The target is the chi subunit of DNA polymerase III from unclassified Gammaproteobacteria.

Target sequence: MTRVDFYVLPEGAAPMRFACDMAARILADQLNVHIHADSRADAVALDGMLWTFRDISFLPHALADDRTPDPAPIIIGWLGQAPTTDAVLINLSHELPDFAGGFRRVIEPVAASPEARAESRERYRQYRELGWELSSQQMDQDQGHANL

Starting minibinder sequence: MSKAEELAAIAADIEKVKEVIAKLNKKIAELKAKYKAGEVSEEEFEKDHKGYFKHRGWWKNKLEFLQAEYEEVAAQ

A model of the two together, with the target as the first chain:
């Protein structure tokens, strides 16, 4: 049964930055993570952030089209397929990916804008109709990226 | 993309990966020092040490892959 955890971000917080911090926490718990982006360009931007974040730059990560034989524990994809063997999906896309049900946990970061909140409410309803477990929490400024 | 441009891109990736491996070696050394100083528990040490070794292993495999790719392109 898939669980979806919504994280409502404060104003000024970037979903991509949140995804990097969350991926690092997931790896510290020895779980793999797939980060799903809207496009290859967005995935490349996220990959660049993982390379440059001082505290997490050593974490193994790769774009979904990387040819290294062993899969990285952090994979950044943008296509309609992902391995169902991963434990956690971080959804940075605007839509529910068809493969999301293959993951035990889905993380939905919600930017502060009215548009992002409206989109997340519709996805919340869709997940509830699927019978998935749901939670939601409001992040505040002092919890920052590291307290997630 | 020219052969020279492709080789330069692979070489840049090789250097980035070597830097990451060096960072992991430093983190392992720092963790061992903290353990000897009693600053981390045995459970925390074993968990973090296992994690760093696993991550370094993945980057070492990627380095080998990139080095083989460089040689393949250079031989074309």
């Amino acid at each position: 049964m898939t669980r979806v955890d919504f994280y409502v971000l404060p104003e000024g917080a970037a979903p991509m930055r949140f995804a990097c911090d969350m991926a690092a926490r997931i790896l510290a718990d020895q779980l793999n993570v797939h980060i799903h982006a809207d496009s290859r360009a967005d995935a490349v931007a996220l990959d660049g952030m993982l390379w440059t974040f001082r505290d997490i730059s050593f974490l193994p990560h790769a774009l979904a089209d990387d040819r290294t034989p062993d899969p990285a524990p952090i994979i950044i994809g943008w296509l309609g397929q992902a391995p169902t063997t991963d434990a956690v999906l971080i959804n940075l896309s605007h839509e529910l990916p068809d493969f999301a049900g293959g993951f035990r946990r889905v993380i939905e970061p919600v930017a502060a804008s009215p548009e992002a909140r409206a989109e997340s409410r519709e996805r919340y309803r869709q997940y509830r109709e699927l019978g998935w477990e749901l939670s939601s929490q409001q992040m505040d400024q002092d919890q920052g990226h590291a307290n997630l | 993309m020219s052969k020279a441009e492709e080789l330069a891109a692979i070489a840049a990736d090789i250097e980035k990966v070597k830097e990451v491996i060096a960072k992991l070696n430093k983190k392992i050394a720092e963790l061992k020092a903290k353990y000897k100083a009693g600053e981390v528990s045995e459970e925390e040490f074993e968990k973090d040490h296992k994690g760093y070794f696993k991550h370094r292993g993945w980057w070492k495999n990627k380095l080998e892959f990139l080095q083989a790719e460089y040689e393949e392109v250079a031989a074309q």

Every structure and binding outcome described here is a computed prediction, not a measurement.

The first variant, W59K+F65Q, is a heavy loser in predicted binding against the starting design, which remains the incumbent. In the binder's second helix, W59 lies against target W51, F58, L59, P60 and H61 and hydrogen-bonds to the backbone of F58, while F65 covers target R67, T68 and P69. The variant docks differently, with K59 forming a salt bridge to target D70 and Q65 finding no lasting partner. Losing the indole is a likely cause, though the two substitutions are not separated.

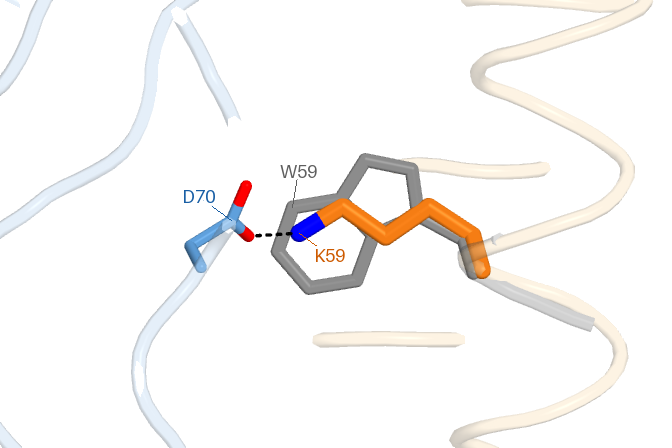
W59K near target D70, with the old binder laid onto the new pose, the old side chain in gray, the new one in orange and the target residue in blue. Here and below, any dashes link polar atoms that lie close in one sampled model; the text follows the consensus of the predictions, so the two can differ.

Relative to the incumbent, K23I is predicted to favor complex formation. This first-helix lysine hydrogen-bonds to target S57, whereas isoleucine rests against target R54 and F58. A nonpolar group beside the phenyl ring is probably worth more than a hydrogen bond for which water competes. K23I is carried forward.

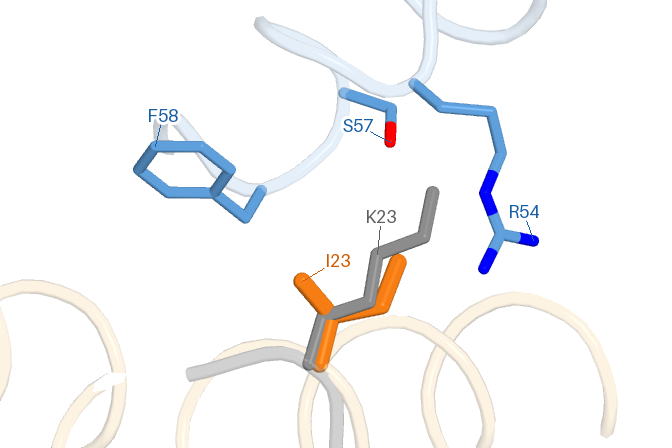
K23I with target R54, S57 and F58.

Against the new incumbent, K16E loses by a wide margin on modelled affinity. Lysine and glutamate both lie against target W51 from the first helix, so the contacts alone do not explain the loss. One possibility is that the electron-rich indole prefers a neighboring cation to a carboxylate.

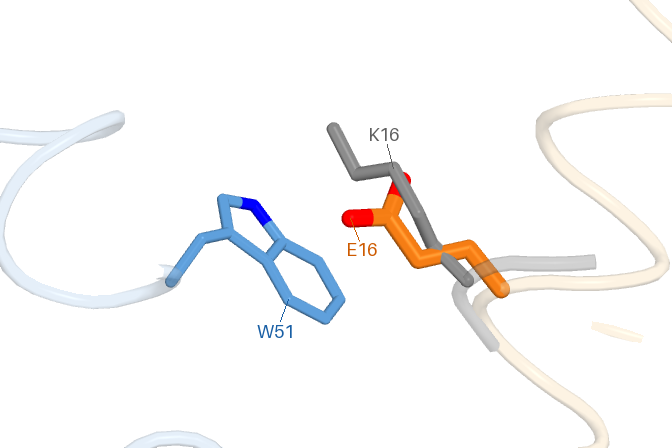
K16E beside target W51.

With K16E+E19Y, the expected affinity falls. Binder E16 again meets target W51, and one helical turn away, position 19 exchanges a salt bridge with target R54 for tyrosine packing against that arginine. The loss is smaller than with K16E alone, suggesting that the tyrosine compensates in part.

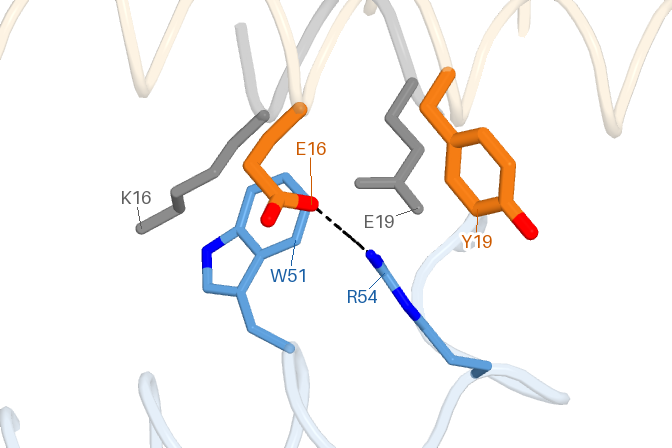
K16E+E19Y with target W51 and R54.

W58E is predicted to make the binder hold its target far less well. From the second helix, binder W58 spreads over target P60, T68, P71 and A72 and hydrogen-bonds to the backbone at D70 and P71. With glutamate, no reliable bound arrangement emerges. A carboxylate presumably cannot replace a broad ring against these prolines, and may be repelled by target D70.

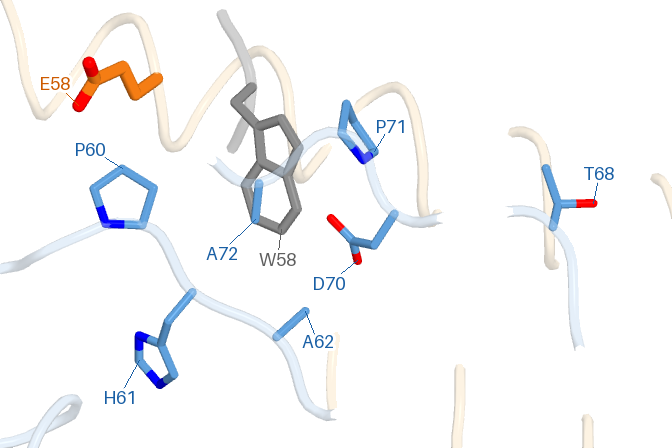
W58E among target residues including P60, T68, D70, P71 and A72.

I23L counts as neutral for predicted binding, and isoleucine stays. Leucine keeps the contact with target F58 but gives up R54. Elsewhere, binder H55 reaches target F58, while binder W58 and W59 lose their packing against target T68 and F58, respectively. The exact branching at position 23 appears to matter little.

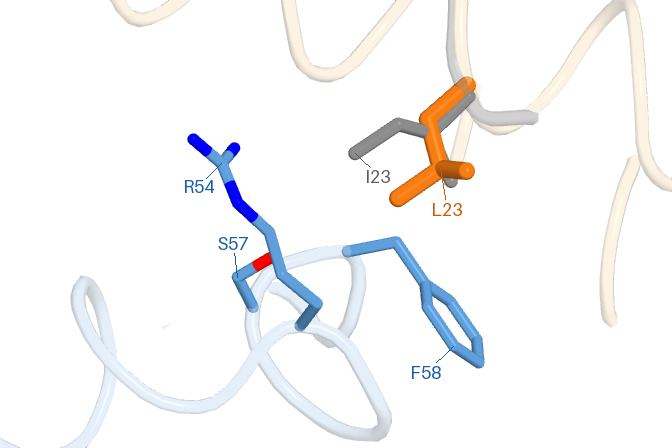
I23L with target R54, S57 and F58.

E69R seems to leave modelled complex formation unaffected and is not retained. In the second helix, it replaces a salt bridge to target R67 with two neighboring positive charges, and binder K62 loses its hydrogen bond to target T68. Such tolerance of charge reversal suggests a peripheral ion pair, well screened by water.

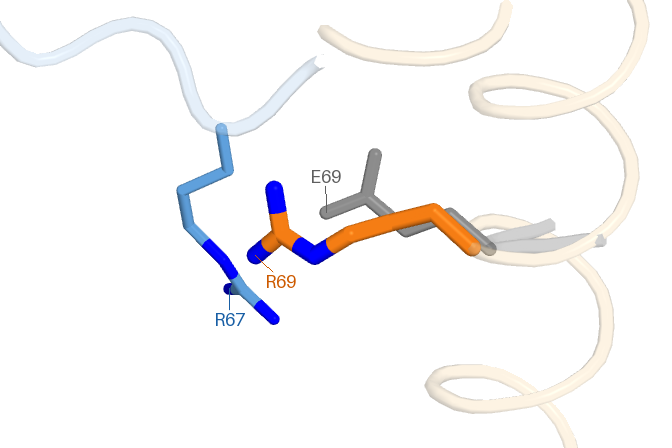
E69R beside target R67.

Against the incumbent, V20Y loses heavily on computed affinity. The first-helix valine sits against target W51 and F58, and tyrosine touches both while adding S57. The extra contact brings no net benefit, plausibly because the space beside the two target rings is too confined for a large side chain with a polar tip.

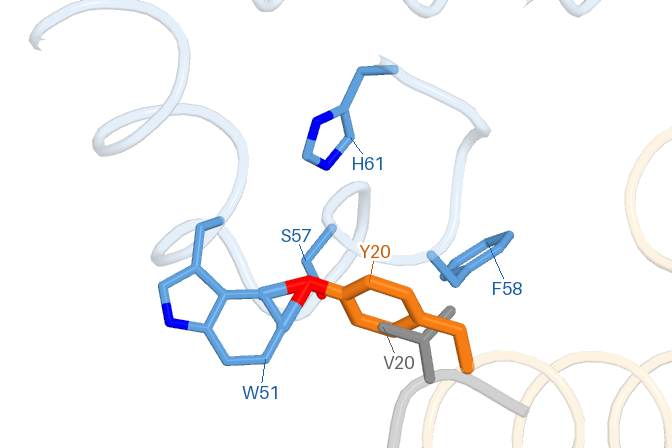
V20Y with target W51, S57, F58 and H61.

With H55D, predicted affinity stays about where it was, and the incumbent stands. Histidine in the second helix touches target L27 and P60, while aspartate reaches only P60. Neither the imidazole nor its contact with target L27 appears to contribute much.

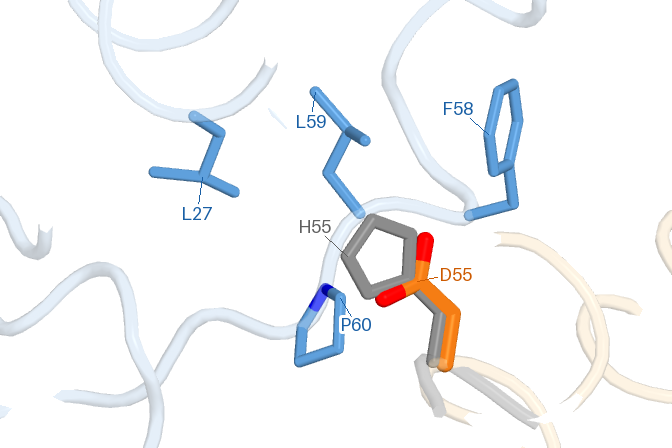
H55D with target L27, F58, L59 and P60.

V17W is expected to make binding much weaker. Valine at this first-helix position only grazes target W51, yet the tryptophan variant cannot be placed on the target with any certainty. So slight a contact hardly accounts for the result. The bulky indole may instead disturb the binder's own helix packing or obstruct its approach.

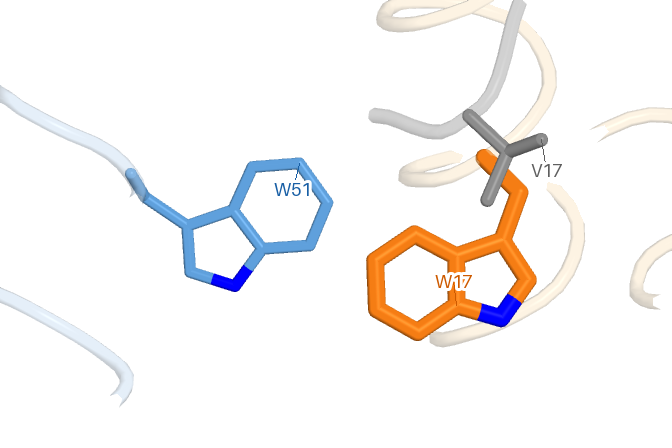
V17W near target W51.

W58N+K62T is a loser for predicted binding, by a large margin. It removes both the indole that covers target P60 and P71 and a second-helix lysine that pairs with target D66 and meets T68 through packing and a hydrogen bond. No dependable docking remains. The shorter side chains probably cannot span this loop surface, a reading that agrees with W58E but does not apportion the loss.

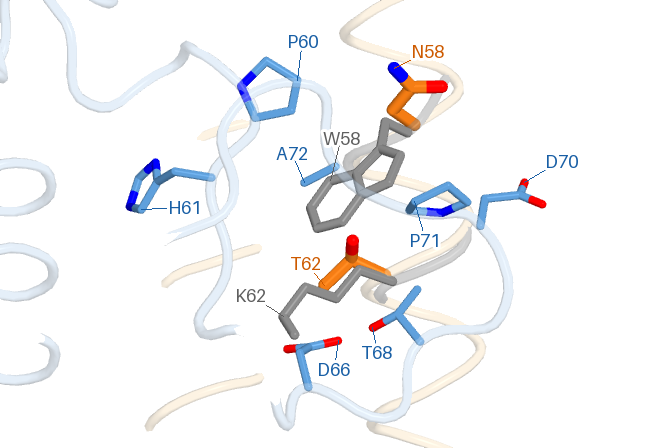
W58N+K62T laid onto the earlier design's pose, with target residues including P60, D66, T68, D70 and P71.

Relative to the incumbent, K47T+W59R is predicted to disfavor complex formation strongly. Binder K47, in the second helix, merely brushes target A28, whereas W59 is seated against target W51 and the stretch from F58 to H61. The variant settles into no trustworthy bound position. W59R is the likelier cause, although it is not tested alone. As with the earlier lysine, a flexible, charged side chain seems a poor match for a largely nonpolar site that accommodates a flat indole.

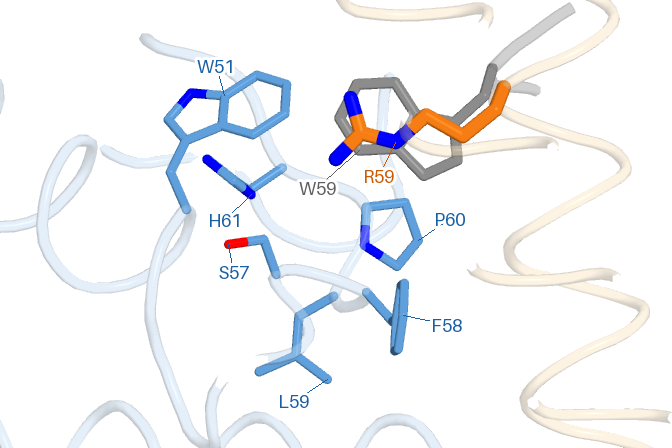
W59R with target W51, S57, F58, L59, P60 and H61.

Against the incumbent, I23M ties on predicted affinity and is set aside. Like leucine, methionine touches target F58 without R54, and binder H55 gains a contact with that same phenylalanine. Three different hydrophobic side chains thus perform alike, which points to coverage of target F58 as their useful common feature.

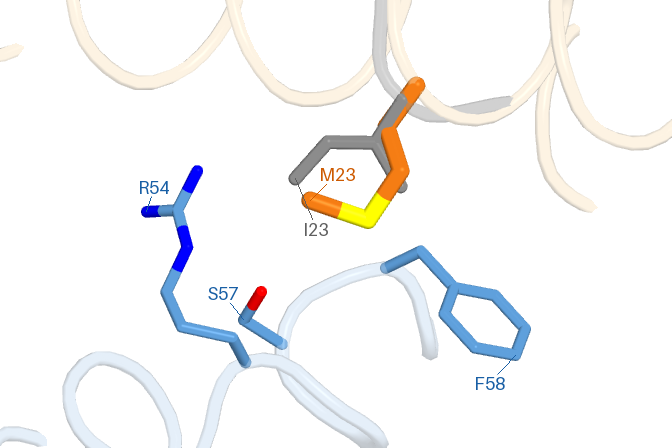
I23M with target R54, S57 and F58.

With F65H, the modelled affinity holds roughly steady, and the incumbent keeps its phenylalanine. Histidine preserves the contacts with target R67 and P69 but no longer reaches T68, and binder K62 loses its hydrogen bond to that threonine. A smaller, more polar ring seems to serve about as well here, as might be expected on a loop that remains partly exposed to water.

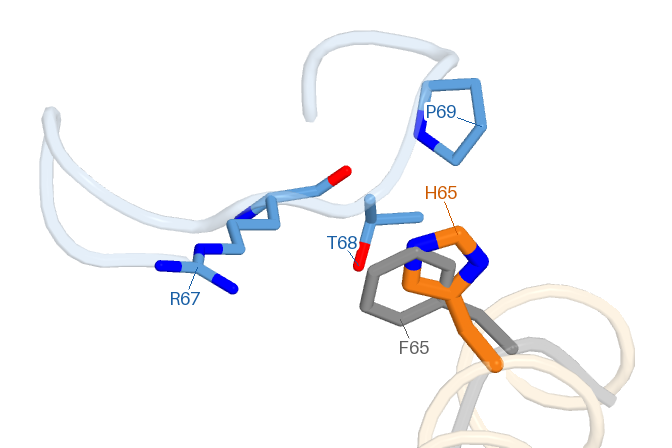
F65H with target R67, T68 and P69.

I23V+K62E is predicted to make binding worse, so neither substitution is kept. Valine retains target F58 and loses R54, while binder H55 gains target F58, the same pattern seen with the neutral leucine and methionine. Glutamate at position 62 forfeits the salt bridge to target D66 and the hydrogen bond to T68, and only skims R67, T68 and P69. Binder F65 also loses touch with target T68. Charge reversal near an acidic target residue is the more plausible source of the loss, but a cost from the shorter valine cannot be excluded.

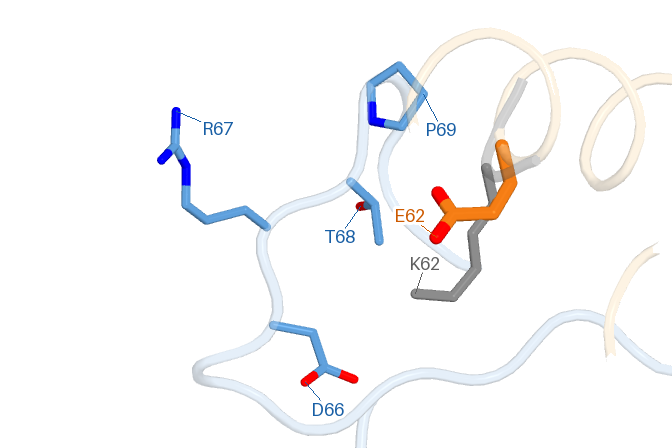
K62E with target D66, R67, T68 and P69.

V20A+F65L is a winner for predicted binding, and both substitutions join K23I in the new incumbent. Alanine still meets target W51 and F58, as valine does. Leucine touches only target T68, where phenylalanine also covers R67 and P69. Two hydrogen bonds disappear as well, one from binder W58 to the backbone of target P71 and one from binder K62 to target T68. These contacts do not explain the gain. A smaller residue at position 20 may let the helix settle more comfortably against the target rings, which would fit the loss with V20Y, and both alanine and leucine are good helix formers. Because the substitutions arrive together, neither can be credited alone.

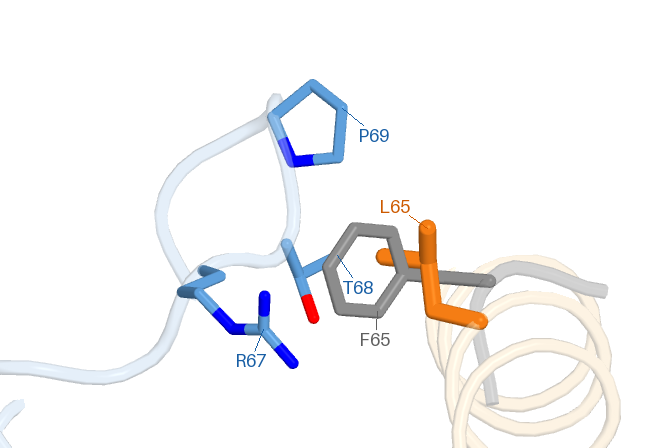
F65L with target R67, T68 and P69.

Relative to this incumbent, L24F seems to disfavor modelled complex formation by a wide margin. Either side chain lies against target F58 from the first helix, but the surrounding contacts shift. Binder A20 parts from target W51, I23 from target R54 and K27 from target F58, while binder E19, H55 and W58 pick up target F58, L27 and P73, respectively. The larger, rigid ring probably wedges the first helix out of position, and the new contacts do not appear to compensate.

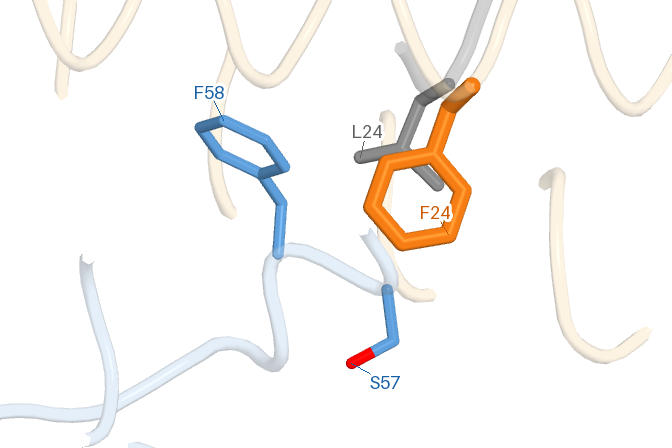
L24F with target S57 and F58.

Against the incumbent, W59Y+E69Q loses badly on expected affinity. Tyrosine keeps target W51, F58, L59 and P60 but misses H61, and its hydrogen bond goes to the backbone of target L59 instead of F58. In the first helix, binder A20 loses target W51 and I23 loses target R54. Position 69 makes only a glancing contact with target R67 before and after, and it has already tolerated arginine, so W59Y is the likelier cause. Aromatic character alone seems insufficient here; the size of the indole and the placement of its hydrogen-bond donor may both matter.

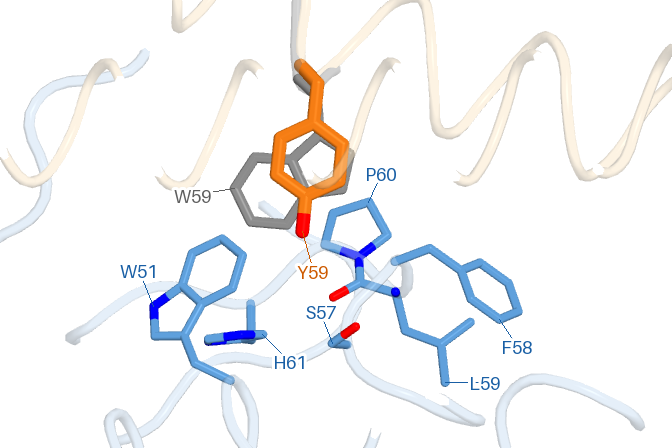
W59Y with target W51, S57, F58, L59, P60 and H61.

The best design overall carries V20A+K23I+F65L. It is predicted to bind far better than the starting design, and its interface is modelled with confidence.

Final minibinder sequence: MSKAEELAAIAADIEKVKEAIAILNKKIAELKAKYKAGEVSEEEFEKDHKGYFKHRGWWKNKLELLQAEYEEVAAQ

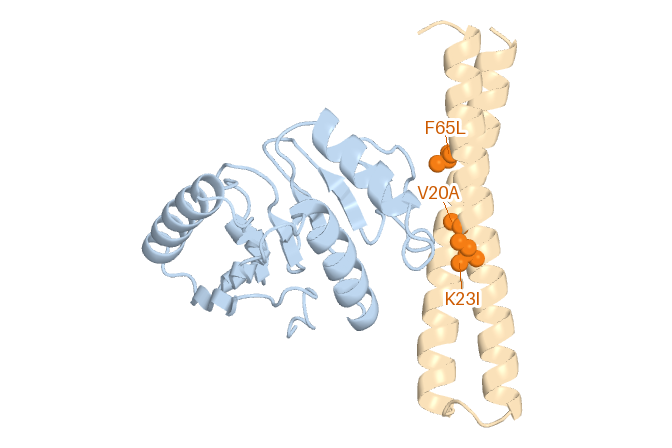
The whole final complex, with the target in pale blue, the binder in pale orange and the side chains changed by V20A+K23I+F65L as orange spheres.

The predictions favor a binder anchored by two adjacent tryptophans in its second helix. Binder W58 covers the target's proline-rich surface around P60 and P71, binder W59 fills the site formed by target W51 and F58 through H61, and each hydrogen-bonds to the target backbone. Every variant that replaces either one fares far worse, although only W58 is changed in isolation. Nearby, a lysine at binder position 62 appears to suit target D66, on the evidence of two double substitutions.

Along the first helix, the predictions favor nonpolar side chains of closely matched size against target W51 and F58. Binder position 23 does better with isoleucine than with lysine, and leucine or methionine serves about equally well. Position 20 suits a small residue, with the best result coming from alanine there together with leucine at 65. Position 24 prefers leucine to phenylalanine, and position 16, beside target W51, prefers lysine to glutamate. In the second helix, positions 55, 65 and 69 are more forgiving.

The changes to avoid, by these predictions, are the loss of either anchoring tryptophan, large aromatic side chains at binder positions 17, 20 and 24, and glutamate at position 16 and probably at 62.